Side-chain swaps in a minibinder for a Clostridium head-tail adaptor protein

The target was a head-tail adaptor protein from Clostridium.

Target sequence: MNDMKNRKINILHYVEYENELGETDKKLDYLVKNIWAYYRHATTKETQQAIIANTEVQAVFKINWRNDIDLDCIIEYNGKKYYITDIDDLEGYKSDLKITAYTKDNYNENN

Starting binder sequence: GLEPVVEEIVRYYRGEISARELVRRLAEFVRRGVVRDPNEVMRRLRAALEERGVRVSEVRLDRVHHLLIHMVYKAAHGRPIDDTSALVRFLGFN

Predicted complex (target, then binder):
Amino acid sequence: MNDMKNRKINILHYVEYENELGETDKKLDYLVKNIWAYYRHATTKETQQAIIANTEVQAVFKINWRNDIDLDCIIEYNGKKYYITDIDDLEGYKSDLKITAYTKDNYNENN
Amino acid sequence: GLEPVVEEIVRYYRGEISARELVRRLAEFVRRGVVRDPNEVMRRLRAALEERGVRVSEVRLDRVHHLLIHMVYKAAHGRPIDDTSALVRFLGFN
Repeated sequence: MNDMKNRKINILHYVEYENELGETDKKLDYLVKNIWAYYRHATTKETQQAIIANTEVQAVFKINWRNDIDLDCIIEYNGKKYYITDIDDLEGYKSDLKITAYTKDNYNENN
Repeated sequence: GLEPVVEEIVRYYRGEISARELVRRLAEFVRRGVVRDPNEVMRRLRAALEERGVRVSEVRLDRVHHLLIHMVYKAAHGRPIDDTSALVRFLGFN
């Protein structure tokens, strides 16, 4: 199987800022932009698990290893936000991160 | 149904329960199979907040949505959803 990192993605995280009232609040901001990633749709097995959980399309991303991605980060790819559900560092060898996520934007666009 | 789930989230937004308590209660609902569809929970929550006049920022709503997505995904894959400290990060420090 060919796992080429040939897609560009952005990663967002929440940052603190002070609003106009002087209160601490949070907003989304870019953690990193324009990094290369492997991208694929969920497999049949992964899709069965999503159907059982009554969730929809999952995506798998693979990027070069880094230590600043947390579970509350969000992947932005092809105009959609993918919410991270799992990060696998592949036995701690510091080679790649496998990130499982899925998009909510398809579900909330036009209620 | 989902009414008890929505009620706990509203209690959290009103400051009646802590972030840790919300995470613990939501995890239990997910384990019992009460919560299967995070989008449906959020739809009902938005309706309840509007009806009750409770204003919640889009950021705070999005963080609860992400938390539910994470919990449901873990449960669907037969994985533990029970590290309360790690999950409280979805709700922030406030």

All structures were computed, and the changes in binding inferred from them are predictions that have not been checked by experiment.

The first mutant changed binder asparagine 39 to histidine and phenylalanine 90 to tryptophan, and was predicted to bind worse than the starting design. Both side chains grew, in helices 3 and 5 respectively, but neither design could be placed reliably on the target, so no contact explained the loss.

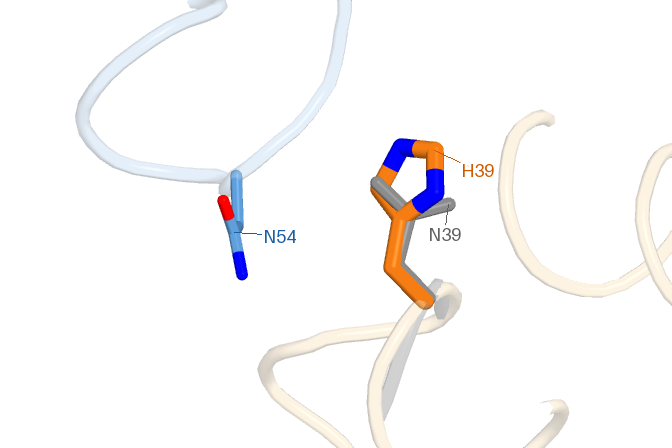
Asparagine 39 to histidine near target Asn54, with the old binder overlaid on the new pose, the old side chain gray, the new one orange and the target blue. Only one of the repeated predictions is pictured each time, with dashes for its possible hydrogen bonds; only those that persist from model to model count as bonds in the text.

Swapping arginine 89 to tryptophan in the binder's helix 5 also came out behind in the prediction. A positive charge gave way to a bulky aromatic group, and the pose remained uncertain.

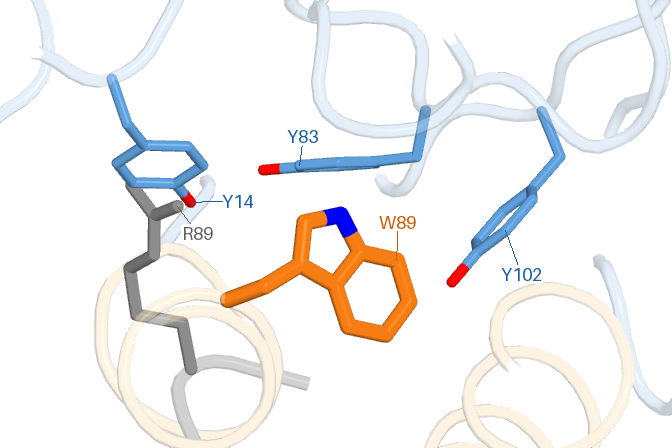
Arginine 89 to tryptophan with target Tyr14, Tyr83 and Tyr102, the old binder overlaid on the new pose.

With aspartate 62 changed to glutamine, the binder was predicted to bind worse. Helix 4 lost a negative charge, though without a dependable pose no broken contact could be identified.

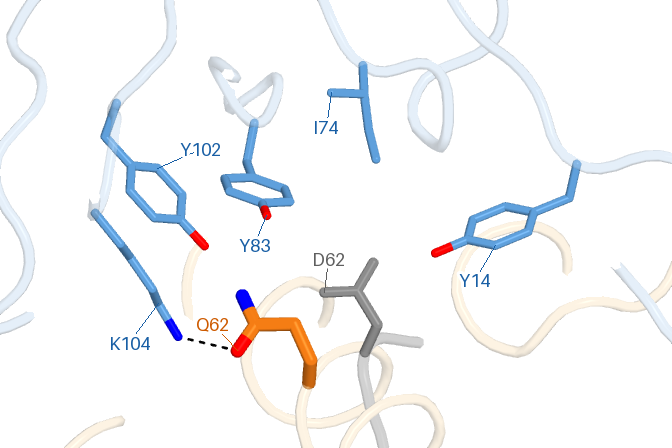
Aspartate 62 to glutamine with target Tyr14, Tyr83 and Lys104.

A mutant combining binder proline 38 to lysine and lysine 74 to glutamate fell behind in the prediction. It added a charge to helix 3 and reversed one in helix 4 without settling into a defined position.

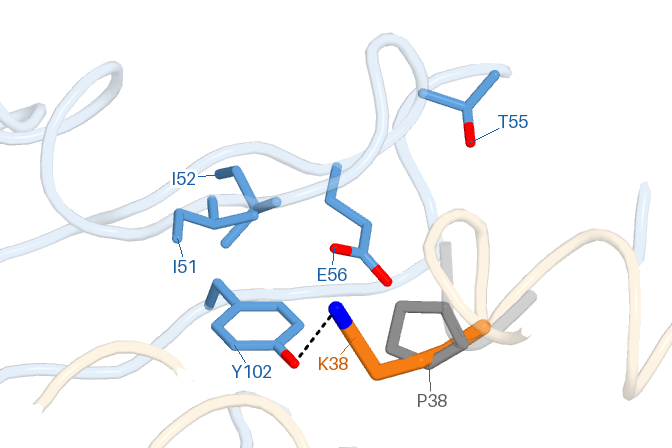
Proline 38 to lysine with target Ile51, Ile52 and Glu56.

Changing binder arginine 63 to phenylalanine and histidine 77 to asparagine left predicted binding about the same. These helix 4 swaps yielded no trustworthy pose either, and the starting design remained the incumbent.

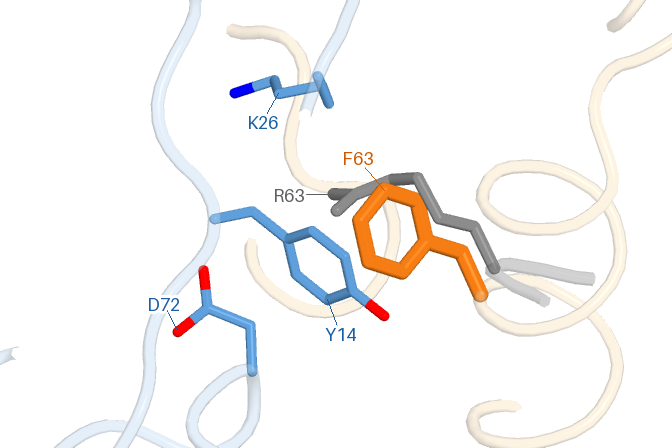
Arginine 63 to phenylalanine with target Tyr14, Lys26 and Asp72.

The next mutant changed binder isoleucine 69 to leucine and glycine 92 to proline, and was predicted to bind better. A credible pose emerged, in which Leu69 of helix 4 grazed target Glu56 and Thr85, while Pro92, in a loop, rested against target Lys26. Proline restricts a backbone that glycine leaves flexible and may have steadied the loop, but neither swap was tested alone. Both were carried forward.

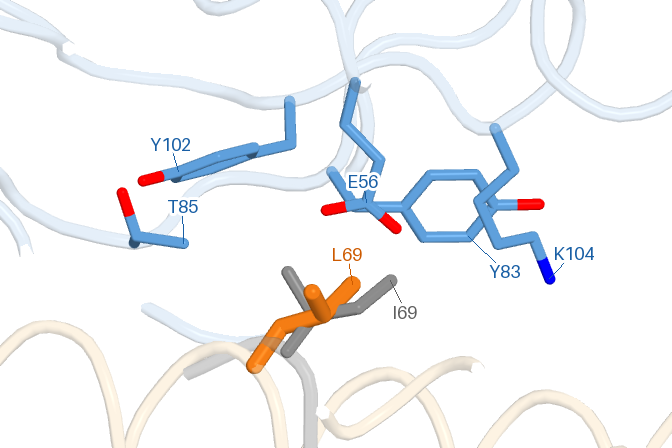
Isoleucine 69 to leucine with target Glu56, Tyr83 and Thr85.

Swapping binder arginine 63 to tyrosine and tyrosine 73 to leucine put the design far behind in the prediction. In the incumbent's helix 4, Arg63 lay against target Tyr14 and formed a salt bridge with Asp72, while binder Tyr73 covered target Thr85, Asp86, Thr100 and Tyr102. The mutant had no reliable pose, plausibly because it lacked the charge, the broad ring at position 73, or both.

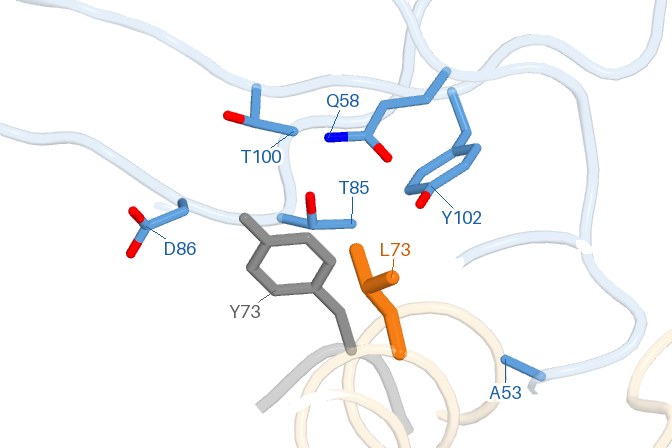
Tyrosine 73 to leucine with target Thr85, Asp86, Thr100 and Tyr102.

A binder with aspartate 37 changed to threonine and proline 92 to glutamine was predicted to bind far worse. Of these loop residues, Asp37 had only brushed target Ala53, whereas Pro92 had leaned on target Lys26. Losing the proline may explain why the pose became uncertain, although the other swap could have contributed.

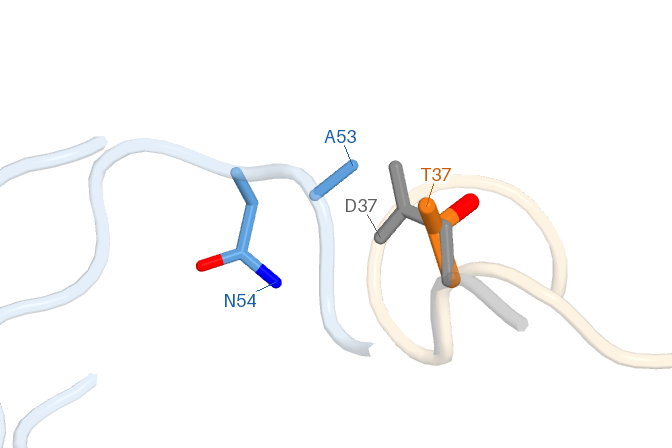
Aspartate 37 to threonine with target Ala53 and Asn54, the mutant overlaid on the earlier pose.

The single swap of binder threonine 84 to glutamate came out behind in the prediction. This helix 5 residue had made no persistent contact with the target, so the contacts did not explain why the mutant lost its defined pose.

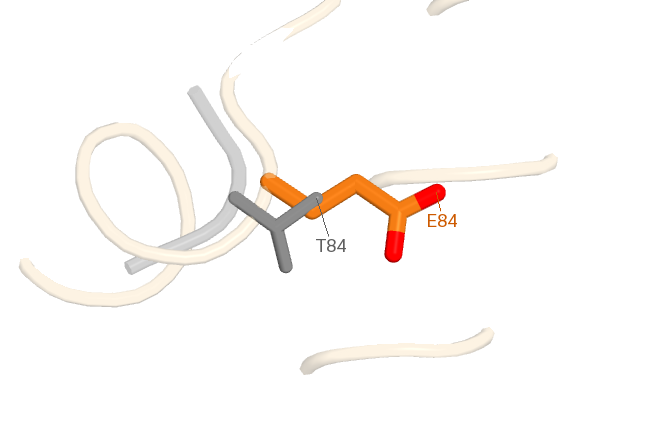
Threonine 84 to glutamate, with no target residue near enough to draw.

Changing binder arginine 36 to glutamine and alanine 76 to histidine worsened predicted binding. Arg36, in a loop, and Ala76, in helix 4, had both met target Ile51, and the alanine also touched target Ala50. Histidine may have been too large for that nonpolar spot, but the paired swaps and an unresolved pose left the cause open.

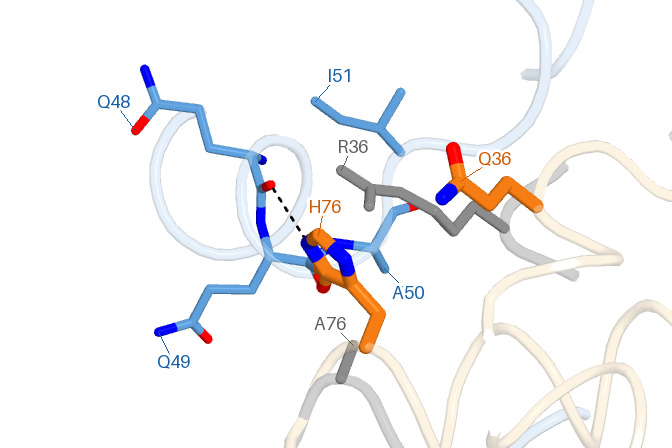
Alanine 76 to histidine and arginine 36 to glutamine with target Ala50 and Ile51.

The mutant taking binder asparagine 39 to aspartate was predicted to bind worse. Asn39 had sat against target Glu56 and hydrogen-bonded to it. Aspartate has a similar shape but lacks the amide donor and would be expected to repel glutamate, which may be why the binder could no longer be placed reliably.

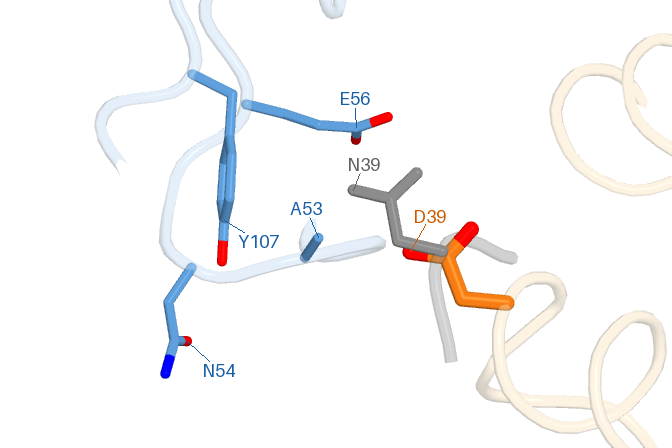
Asparagine 39 to aspartate with target Asn54 and Glu56.

Swapping binder histidine 70 to valine came out ahead in the prediction. From helix 4, His70 had contacted target Leu71 and hydrogen-bonded to the backbone of target Thr85. Valine gave up that bond and only skimmed target Leu71, Ile84 and Thr85, suggesting that a compact side chain mattered more here than the hydrogen bond. This mutant became the incumbent.

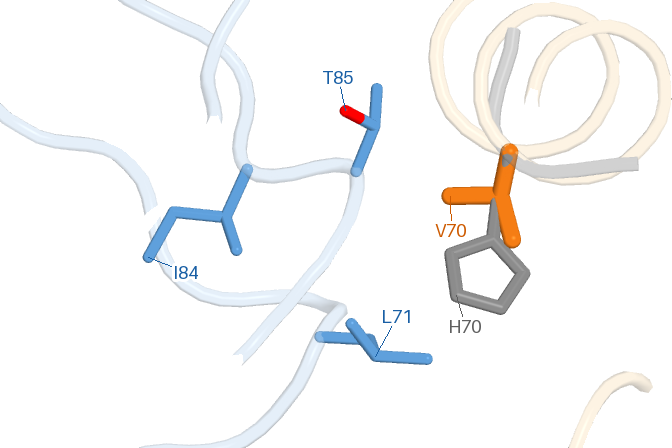
Histidine 70 to valine with target Leu71, Ile84 and Thr85.

With leucine 69 changed to valine and tyrosine 73 to lysine, the binder was predicted to bind worse. The shorter Val69 still reached target Tyr102 but lost Tyr83. Binder Lys73 kept contact with target Thr85 and added a hydrogen bond to it, yet gave up Asp86 and Thr100. The new bond apparently did not offset the reduced packing across the two positions.

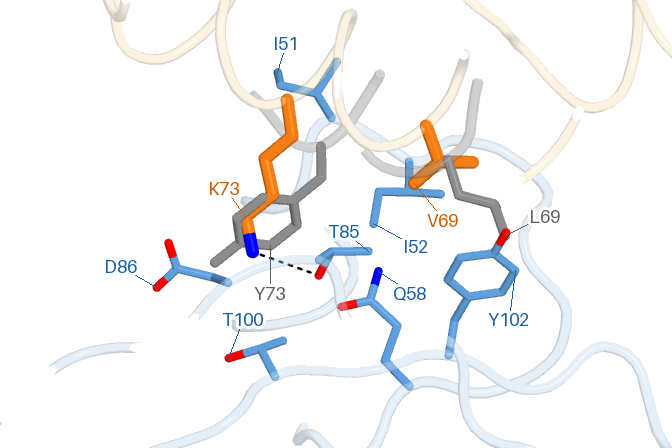
Tyrosine 73 to lysine and leucine 69 to valine with target Thr85, Asp86, Thr100 and Tyr102.

Changing binder leucine 91 to proline left the design far behind in the prediction. Leu91 had no lasting target contact, yet the pose became unreliable. A second proline beside binder Pro92 may have distorted the loop.

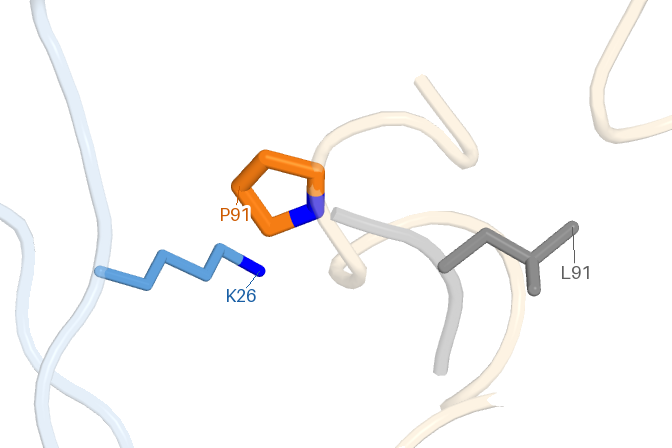
Leucine 91 to proline with target Lys26, the mutant overlaid on the earlier pose.

A mutant pairing binder arginine 24 to glutamate with threonine 84 to glutamate was predicted to bind better, and both swaps were kept. Neither position, in helices 2 and 5, touched the target consistently before or after, so contacts offered no explanation. Glu84 alone had fallen behind earlier, but that binder still carried His70, so the gain could not be assigned to Glu24.

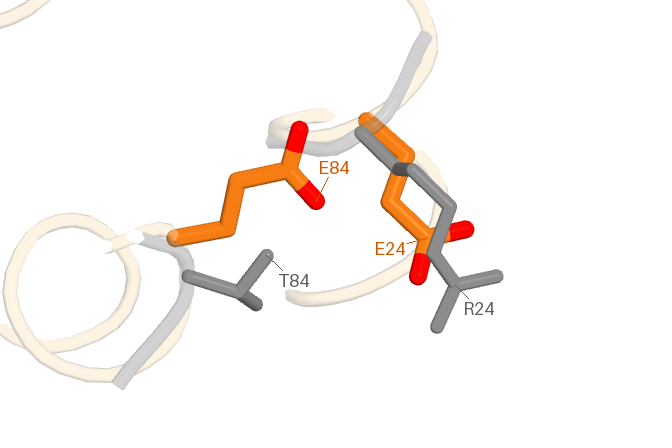
Arginine 24 to glutamate and threonine 84 to glutamate, with no target residue near enough to draw.

Swapping binder alanine 86 to leucine moved the design ahead in the prediction and made it the incumbent. Where alanine had lacked a stable contact, leucine reached from helix 5 to target Leu71, probably burying more nonpolar surface. A close approach between the positive charges of binder Arg63 and target Lys26 also disappeared, which may have helped.

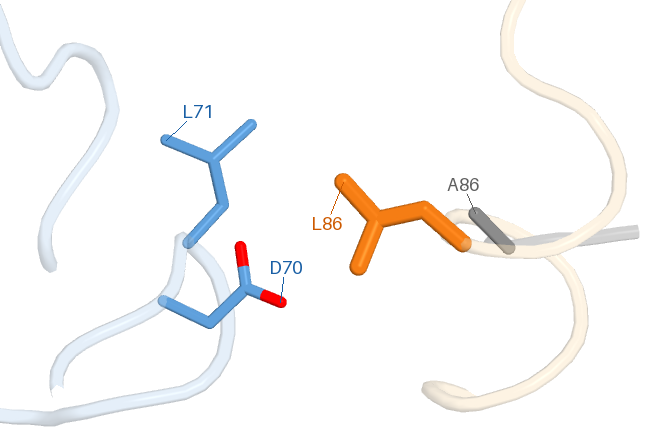
Alanine 86 to leucine with target Asp70 and Leu71.

The mutant changing binder valine 70 to tyrosine was predicted to bind far worse. Val70 had by then settled against target Thr85, and tyrosine pressed on both Thr85 and Leu71. Elsewhere, binder Arg63 lost its hydrogen bond to the backbone of target Asp72, and binder Val72 and Leu86 parted from target Ile51 and Leu71, respectively. The large ring probably wedged the surfaces apart.

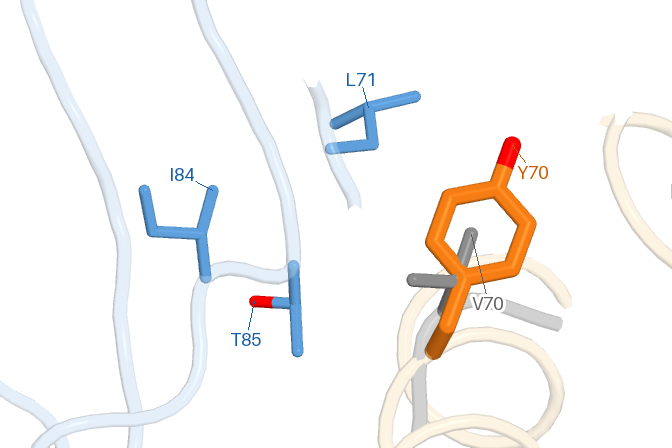
Valine 70 to tyrosine with target Leu71, Ile84 and Thr85.

The best design therefore carried Glu24, Leu69, Val70, Glu84, Leu86 and Pro92. It was predicted to bind far better than the start, with a confidently modeled interface.

Final binder sequence: GLEPVVEEIVRYYRGEISARELVERLAEFVRRGVVRDPNEVMRRLRAALEERGVRVSEVRLDRVHHLLLVMVYKAAHGRPIDDESLLVRFLPFN

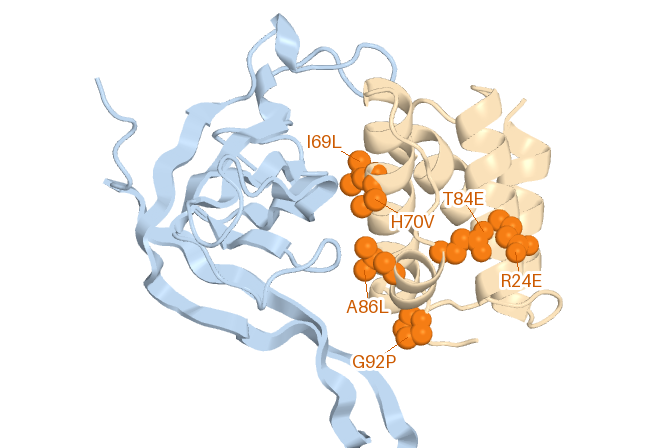
The final complex, with the target pale blue, the binder pale orange and side chains that differ from the start as orange spheres.

The predictions favored an interface carried by the binder's helix 4, with charged and polar residues toward one end. Binder Asp62 paired with target Lys104 and hydrogen-bonded to Tyr14 and Tyr83, binder Arg63 paired with target Asp72, and binder His66 hydrogen-bonded to the target backbone at Leu71 and Ile84. Farther along, the favored arrangement placed leucine at 69 against target Tyr83, compact valines at 70 and 72 against target Thr85 and Ile51, and a broad aromatic ring at 73 across target Thr85, Asp86, Thr100 and Tyr102.

Beyond that helix, binder Arg79 and Arg89 matched the charges of target Asp86 and Asp70, the binder's nonpolar Leu86 and Phe90 covered target Leu71, and its Pro92 met target Lys26. Several of these assignments rested on modeled contacts or paired swaps alone. Among single swaps in the binder, the predictions argued for avoiding loss of the charges at 62 and 89, an acid at 39 and, most strongly, proline at 91 or a bulky ring at 70.